Designing a minibinder against 3-hydroxyanthranilate 3,4-dioxygenase

The binder covers an exposed β-strand edge on 3-hydroxyanthranilate 3,4-dioxygenase from Actinomycetes, along with nearby hydrophobic side chains and loops bearing aspartates and serines. All structures and binding outcomes described here are computed, not measured.

Target sequence: MLHAFKAAQEIGNYEEVPVLPAKVDPQLFMSRNTVPQPFYLICEKDTVVVQMAGTAEMYLKDSSVNRFAMDVGDHVYVPAGTPHRIVPSEESVQLRYKARTAGLEGIAWYCPGCDRELHRCEWDTSETISQDVYFDGCLAFNDDETLRRCSGCGAQHPRIDMEPFAAWKPLAEQLRAELQTQ

Starting binder, 94 residues: RIVPELRADEPPRIEPDPDDPTRLRIRPSRRPDATVFEVAAIFRAAGFNAVIIIKGDRDAPASPRGTAHGVNARGERREVELPATPEEIRAALR

This is the structural model for those sequences.
Amino acid sequence: MLHAFKAAQEIGNYEEVPVLPAKVDPQLFMSRNTVPQPFYLICEKDTVVVQMAGTAEMYLKDSSVNRFAMDVGDHVYVPAGTPHRIVPSEESVQLRYKARTAGLEGIAWYCPGCDRELHRCEWDTSETISQDVYFDGCLAFNDDETLRRCSGCGAQHPRIDMEPFAAWKPLAEQLRAELQTQ
Amino acid sequence: RIVPELRADEPPRIEPDPDDPTRLRIRPSRRPDATVFEVAAIFRAAGFNAVIIIKGDRDAPASPRGTAHGVNARGERREVELPATPEEIRAALR
């Protein structure tokens, strides 16, 4: 693993780019993050997130621990189905150790006032490229104010700034093309 | 590329290279202490969904410490300090 930080220079916010050869399982997915993750991620697989550079906090739902700091060298096991969200305090590099096999994933948003779940998108990675759903799910959440209004306490979730995540669509197209040639 | 010491049934320890901060090292898990995946499995068998946090230590990178934070369907909580053997974890969860 001699070139992880050089690989990270070419990777952007929450791209989750596989960095090991395709046949290797479990896989390592990399992101270089400069802004808060715009959703909680849900993997129906156990995953380990490793803080490789910079500092961040991780926020969790459905867990007895809902927030903790991640310093370089820290890692966290996140069990399948546990919503988690990364908030970097500076430019950060994270690795995600996760099985390659296809499975269910989701993204979700929670009320800033009372923590109620506002909206969730779910998909099967055997059928759908996750980065498409990251982008399209955020757009759908932005475009429908009723999704962003809490039915419990009336607080309004802010719109997501999509500019930092513009690379998701080109990456999804690249990944889709690679699958079709296999 | 996966280095040979990686194993599908024992997750690696991933840590910064102490001599070069632009590099990572992937190390095999140690025994007899439970690996992160063994801890998670023991918690799951006892009905707990566990988040496991391991803190890195630049001064002792071979001896990381952490805590497993379990919660069950009734909202009951259990914490176990790591490293621990499988038997120690099972005892703490009984």
């Amino acid at each position: 693993m001699l070139h992880a930080f050089k690989a990270a220079q070419e990777i952007g916010n929450y791209e989750e780019v596989p960095v090991l050869p395709a046949k290797v399982d479990p896989q390592l997915f990399m992101s270089r993050n400069t802004v808060p993750q715009p959703f909680y991620l849900i993997c129906e697989k156990d995953t380990v997130v490793v803080q490789m550079a910079g500092t961040a906090e991780m926020y969790l739902k459905d867990s007895s621990v809902n927030r903790f700091a991640m310093d370089v060298g820290d890692h966290v096991y996140v069990p399948a189905g546990t919503p988690h969200r990364i908030v970097p305090s500076e430019e950060s590099v994270q690795l995600r150790y996760k099985a390659r096999t296809a499975g269910l994933e989701g993204i979700a948003w929670y009320c800033p006032g009372c923590d109620r779940e506002l909206h969730r998108c779910e998909w099967d990675t055997s059928e759908t490229i996750s980065q498409d759903v990251y982008f399209d799910g955020c757009l759908a959440f932005n475009d429908d104010e009723t999704l962003r209004r809490c039915s419990g306490c009336g607080a309004q979730h802010p719109r997501i700034d999509m500019e930092p995540f513009a690379a998701w669509k080109p990456l999804a197209e690249q990944l889709r093309a690679e699958l079709q040639t296999q | 590329r996966i280095v040979p010491e990686l194993r599908a049934d024992e997750p690696p320890r991933i840590e910064p290279d102490p001599d070069d901060p632009t590099r990572l090292r992937i190390r095999p898990s140690r025994r007899p202490d439970a690996t992160v995946f063994e801890v998670a499995a023991i918690f799951r068998a006892a009905g707990f969904n566990a988040v496991i946090i391991i803190k890195g230590d630049r001064d002792a990178p071979a001896s990381p410490r952490g805590t497993a934070h379990g919660v069950n369907a009734r909202g009951e909580r259990r914490e176990v300090e790591l490293p621990a053997t499988p038997e120690e974890i099972r005892a703490a969860l009984r």

In the starting model, binder I52 and I54, on strand 4, pair through backbone hydrogen bonds with target Y77 and H75. The binder's helix 1 lies against target V48 and Y77. Binder R44 forms a salt bridge with target D46, as does binder K55 with target D71 and D74. Each mutant is made from the best design so far and compared with it, and its replacements are carried forward only where stated.

1. G70L adds a side chain on strand 5, where glycine only grazes target S64. The mutant's predicted binding falls far short of the starting design's. No reliable pose emerges, so the cause is uncertain, but leucine may not fit the space or backbone shape that glycine allows.

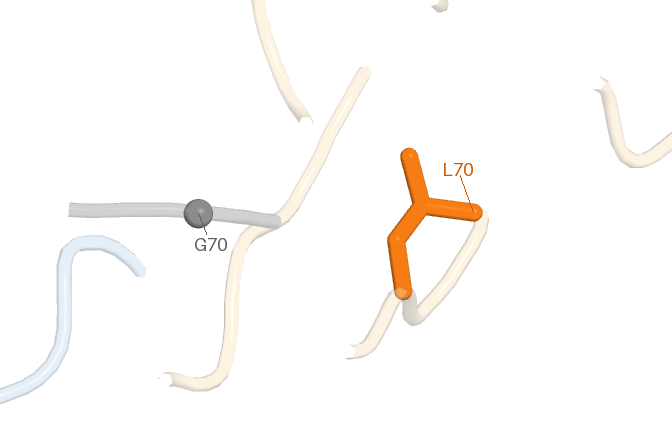
G70L is laid onto the earlier pose, with the old residue gray and the new one orange; target residues, blue in close-ups, are too distant to draw here. Only one of the repeated predictions is pictured each time, with dashes for its possible hydrogen bonds; the discussion ignores those that don't recur across predictions.

2. I26M replaces a strand 3 isoleucine that has no steady contact with the target. The prediction flags it as probably neutral for affinity. The pose shifts, but methionine finds no lasting partner either, which may be why little changes.

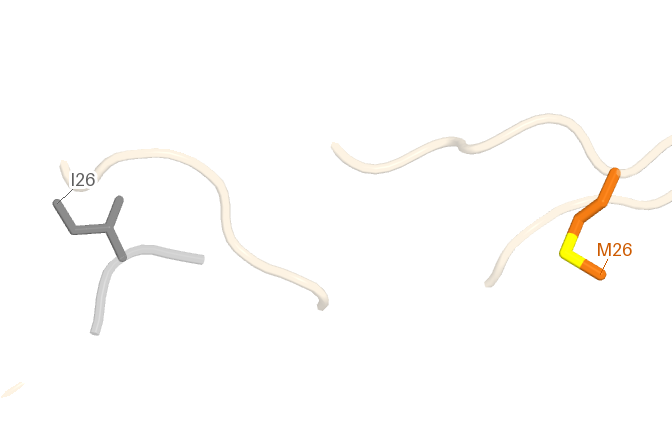
I26M is shown with the old binder laid onto the new pose and no target residue close enough to draw.

3. P32V/D33F replaces two helix 1 residues, neither in steady contact with the target. The pair is predicted to strongly favor binding and is carried forward. In a shifted pose, V32 rests on target H75, and F33 meets target V48, H75 and Y97. Binder I2, P4 and I14 also reach target V19, L20 and H3, respectively. Covering a largely nonpolar patch plausibly drives the gain, though neither replacement can be credited alone.

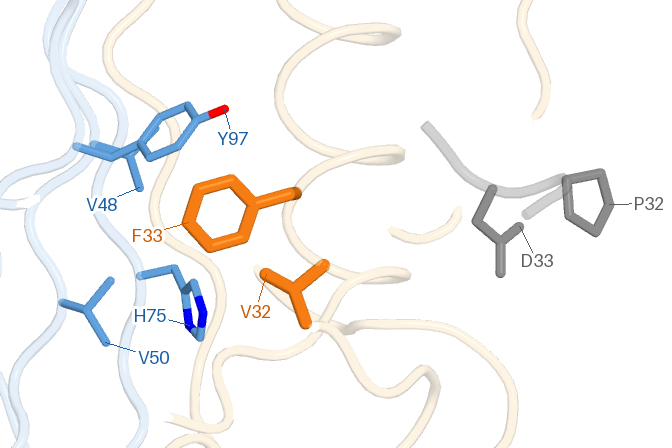
P32V/D33F is shown with target V48, V50, H75 and Y97, the old binder laid onto the new pose.

4. L24Y replaces a strand 3 leucine that touches target A7. It is expected to leave the binder about as potent as the best design so far. Tyrosine merely brushes target H3, and binder I2 and I14 lose target V19 and A7, respectively, suggesting that these peripheral contacts count for little.

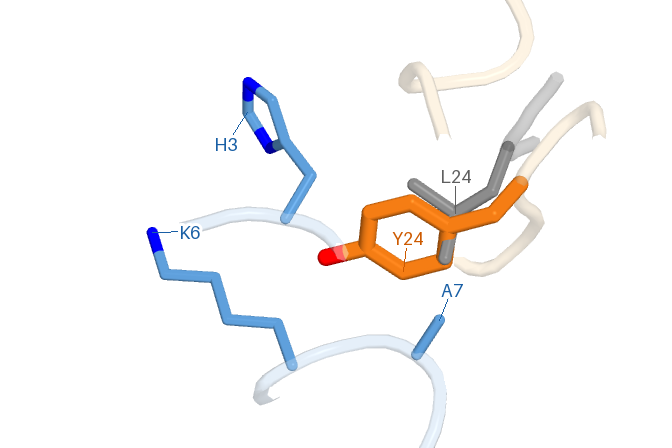
L24Y is shown with target H3, K6 and A7.

5. F37Q removes a helix 1 ring that lies against target V48 and Y77. Computed binding places the mutant level with the best design so far. Glutamine holds no steady contact, so the ring appears dispensable, perhaps because other binder residues also cover these two side chains.

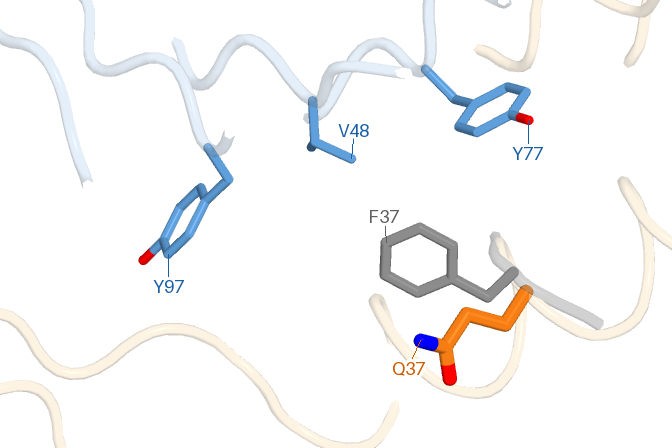
F37Q is shown with target V48, Y77 and Y97.

6. A50E puts a charge on strand 4, where alanine lightly touches target Y77 and P79. Against the best design so far, it is predicted to make a poorer binder. Glutamate hydrogen-bonds to the side chain and backbone of target S64, but the pose shifts, and binder I2, P4 and P12 lose target V19, L20 and H75, respectively. Accommodating the longer side chain seems to cost more than the new bonds return.

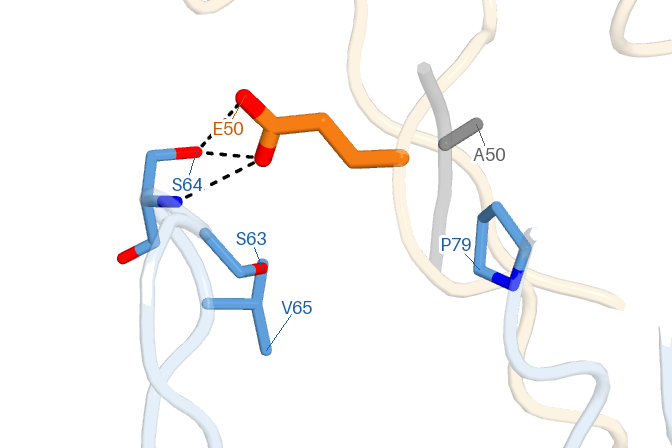
A50E is shown with target S63, S64, V65 and P79.

7. P12Y/I52A replaces a loop proline nestled against target V50, M52 and H75, and the strand 4 isoleucine that pairs with and leans on target Y77. In predicted binding, the mutant greatly underperforms the best design so far. The pose shifts, leaving Y12 just grazing target P26, while A52 skims target F68 and H75 and no longer pairs with Y77. Added bulk at 12, lost bulk at 52, or both could be responsible.

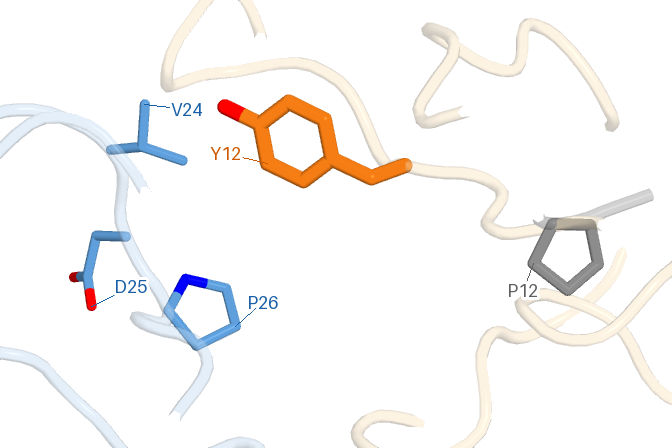
P12Y is shown with target V24, D25 and P26, the old binder laid onto the new pose.

8. I26V shortens an isoleucine that now contacts target L28 and L95. The prediction flags no appreciable change in affinity. The binder moves, and valine pairs its backbone with target M52 while touching M52 and G73. Binder I14 leaves target H3, A4 and A7, so gains and losses may cancel.

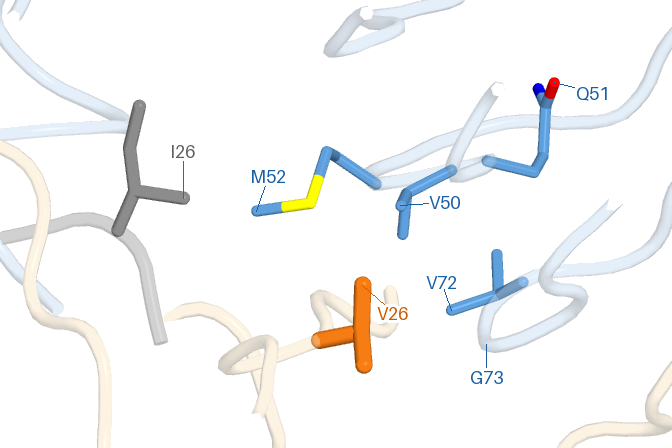
I26V is shown with target V50, Q51, M52, V72 and G73, the old binder laid onto the new pose.

9. F33M exchanges the ring that meets target V48, H75 and Y97 for a flexible side chain. Its modelled influence on binding is neutral. Methionine still reaches V48 and Y97, suggesting that hydrophobic bulk serves here even without an aromatic ring.

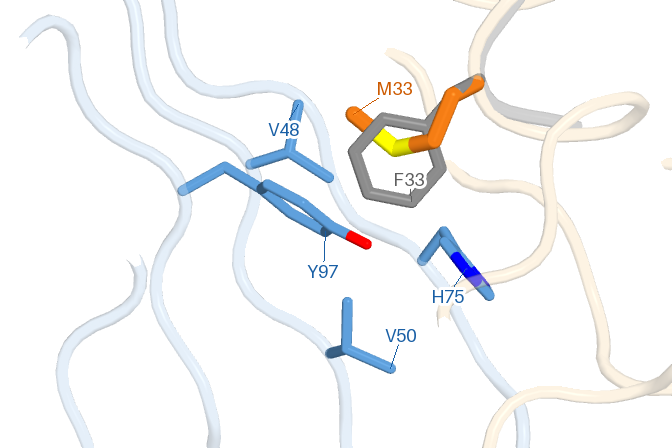
F33M is shown with target V48, V50, H75 and Y97.

10. I14L moves the branch point of a strand 2 side chain that touches target H3, A4, A7 and M52. The binder is expected to remain about equally potent. The pose shifts and leucine keeps no steady contact, again hinting that the target's N-terminal helix contributes little.

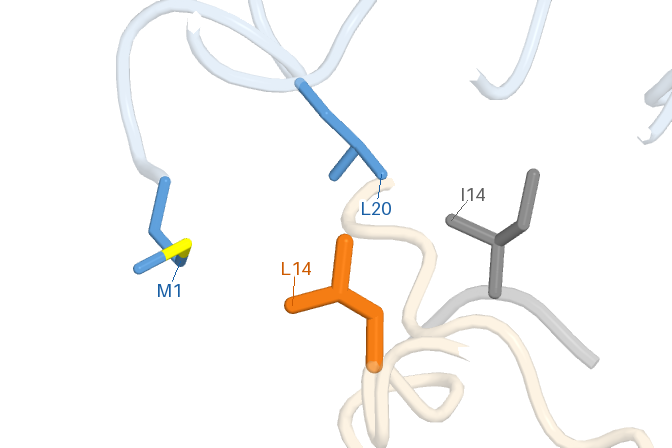
I14L is shown with target M1 and L20, the old binder laid onto the new pose.

11. I2F enlarges a strand 1 residue that rests on target V19 and M30. Predicted binding puts it on a par with the best design so far. Phenylalanine finds no stable partner, and binder P4 loses target L20, so strand 1 is probably not a main anchor.

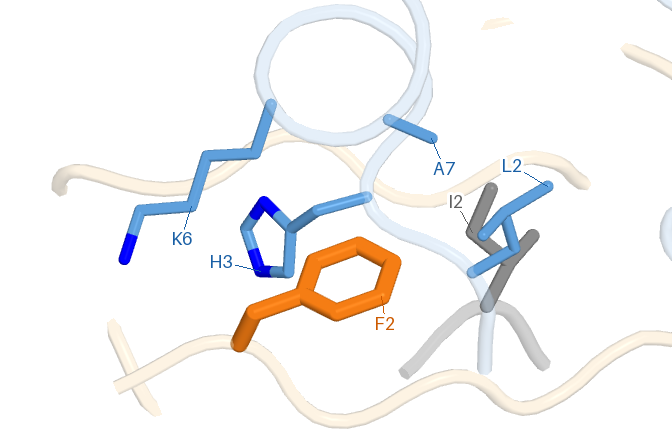
I2F is shown with target L2, H3, K6 and A7, the old binder laid onto the new pose.

12. P28L replaces a strand 3 proline that lacks any steady target contact. Against the best design so far, it is predicted to make a better binder, and it is carried forward. The new leucine settles against the target's own L28. It likely helps by extending the hydrophobic interface, and restoring the backbone NH that proline lacks may also suit the strand.

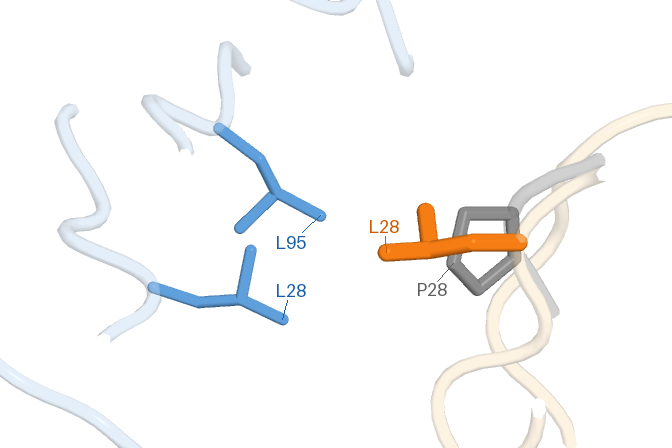
P28L is shown with target L28 and L95.

13. I2T/L24Y replaces residues that touch target V19 and A7, respectively. The mutant's predicted binding parallels that of the best design so far. Threonine only brushes V19, while tyrosine lies against target K6 and A7 and binder I14 loses A7. This looks like an even trade at a tolerant rim.

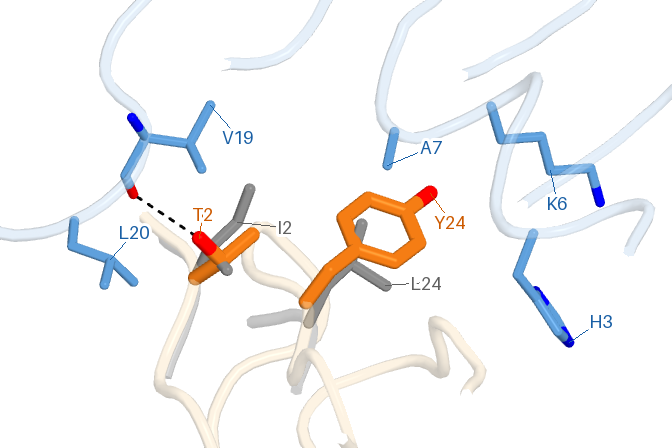
I2T/L24Y is shown with target H3, K6, A7, V19 and L20.

14. H69V replaces a strand 5 histidine that touches target V65 and hydrogen-bonds through its backbone to target S64. The prediction flags affinity as likely unchanged. Valine keeps both interactions and also leans on S64, consistent with a backbone bond that does not need the histidine ring.

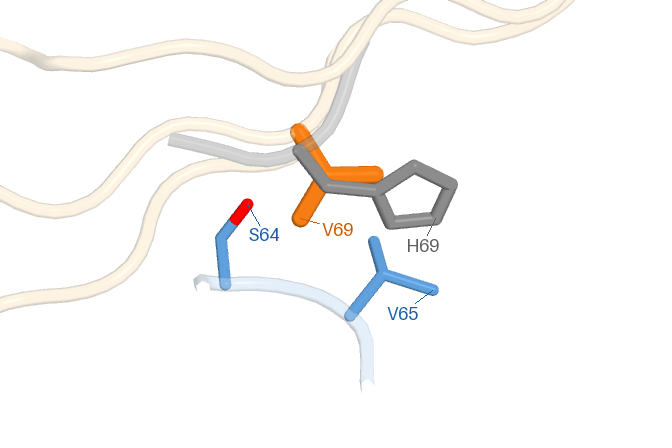
H69V is shown with target S64 and V65.

15. R77D reverses the charge of a binder strand 6 residue that rests against target S64. It has a neutral influence on predicted binding. Aspartate touches the same uncharged serine, so charge seems unimportant here.

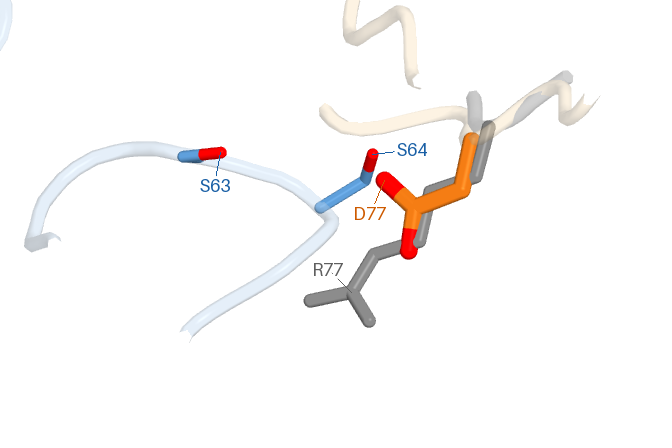
R77D is shown with target S63 and S64.

16. I53H puts a polar ring on strand 4, where isoleucine contacts target F68. The binder is expected to be about as potent as before. Histidine keeps F68, reaches target D74 and V76, and hydrogen-bonds to D74 and the backbone of target A69. The cost of stripping water from these polar groups may offset the new bonds.

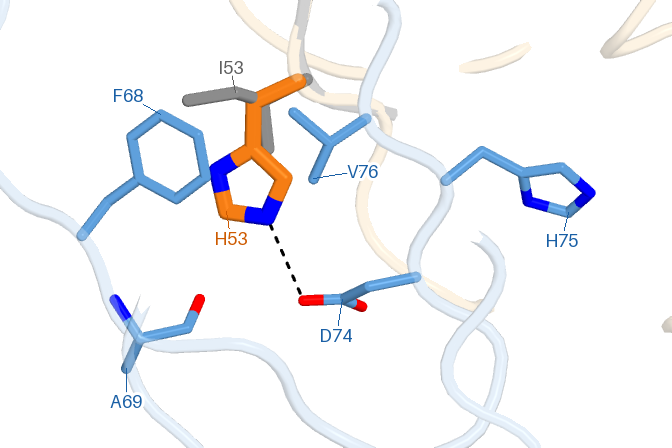
I53H is shown with target F68, A69, D74, H75 and V76.

17. A50N puts an uncharged amide in place of the alanine that skims target Y77 and P79. Computed binding places it far below the best design so far. Asparagine hydrogen-bonds to target S64, the pose shifts, and binder P12 loses target V50, M52 and G73. Since glutamate also does poorly here, size or polarity is a likelier problem than charge.

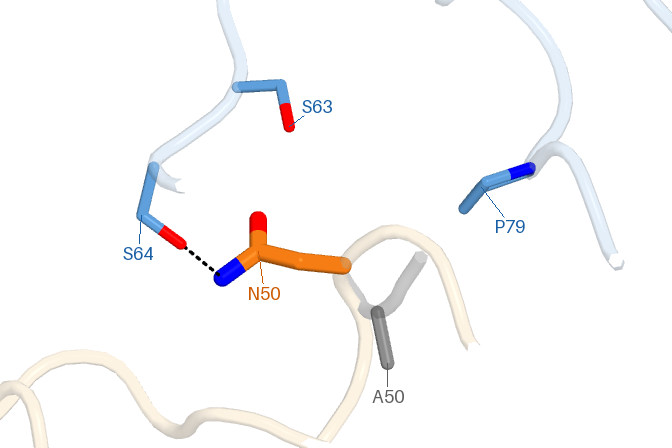
A50N is shown with target S63, S64 and P79.

The best design overall is mutant 12, which carries P32V/D33F/P28L and is predicted to bind far better than the start, with a confidently modelled interface.

Final sequence: RIVPELRADEPPRIEPDPDDPTRLRIRLSRRVFATVFEVAAIFRAAGFNAVIIIKGDRDAPASPRGTAHGVNARGERREVELPATPEEIRAALR

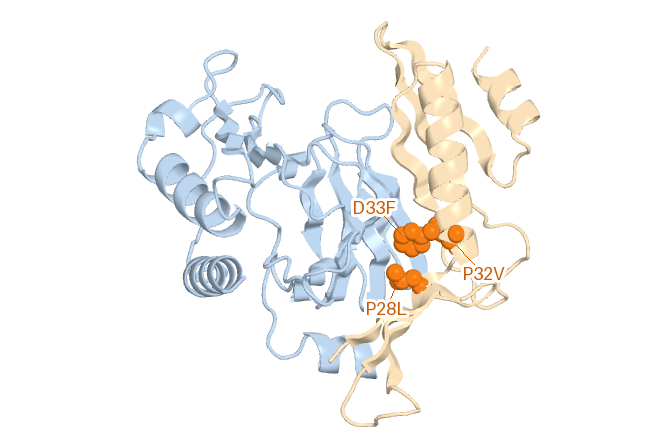
The final complex is shown with the target pale blue, the binder pale orange, and side chains that differ from the start as orange spheres.

The predictions favor a binder that pairs with the target's strand edge and covers the hydrophobic surface beside it. Binder I52 and I54 supply the backbone pairing with target Y77 and H75, flanked by salt bridges from binder R44 and K55, whose worth no mutant tests directly. The favored side chains beside this edge are nonpolar: leucine at binder position 28 against target L28, and valine at 32 together with phenylalanine or methionine at 33 over target H75, V48 and Y97.

The predictions also favor keeping alanine at binder position 50 and glycine at 70, and retaining P12 and I52, which are tested only jointly. Binder positions 2, 14, 24, 26, 37, 53, 69 and 77 tolerate the replacements tried without predicted gain. The models argue against larger polar residues at 50, bulk at 70, and new hydrogen bonds that come at the price of established packing.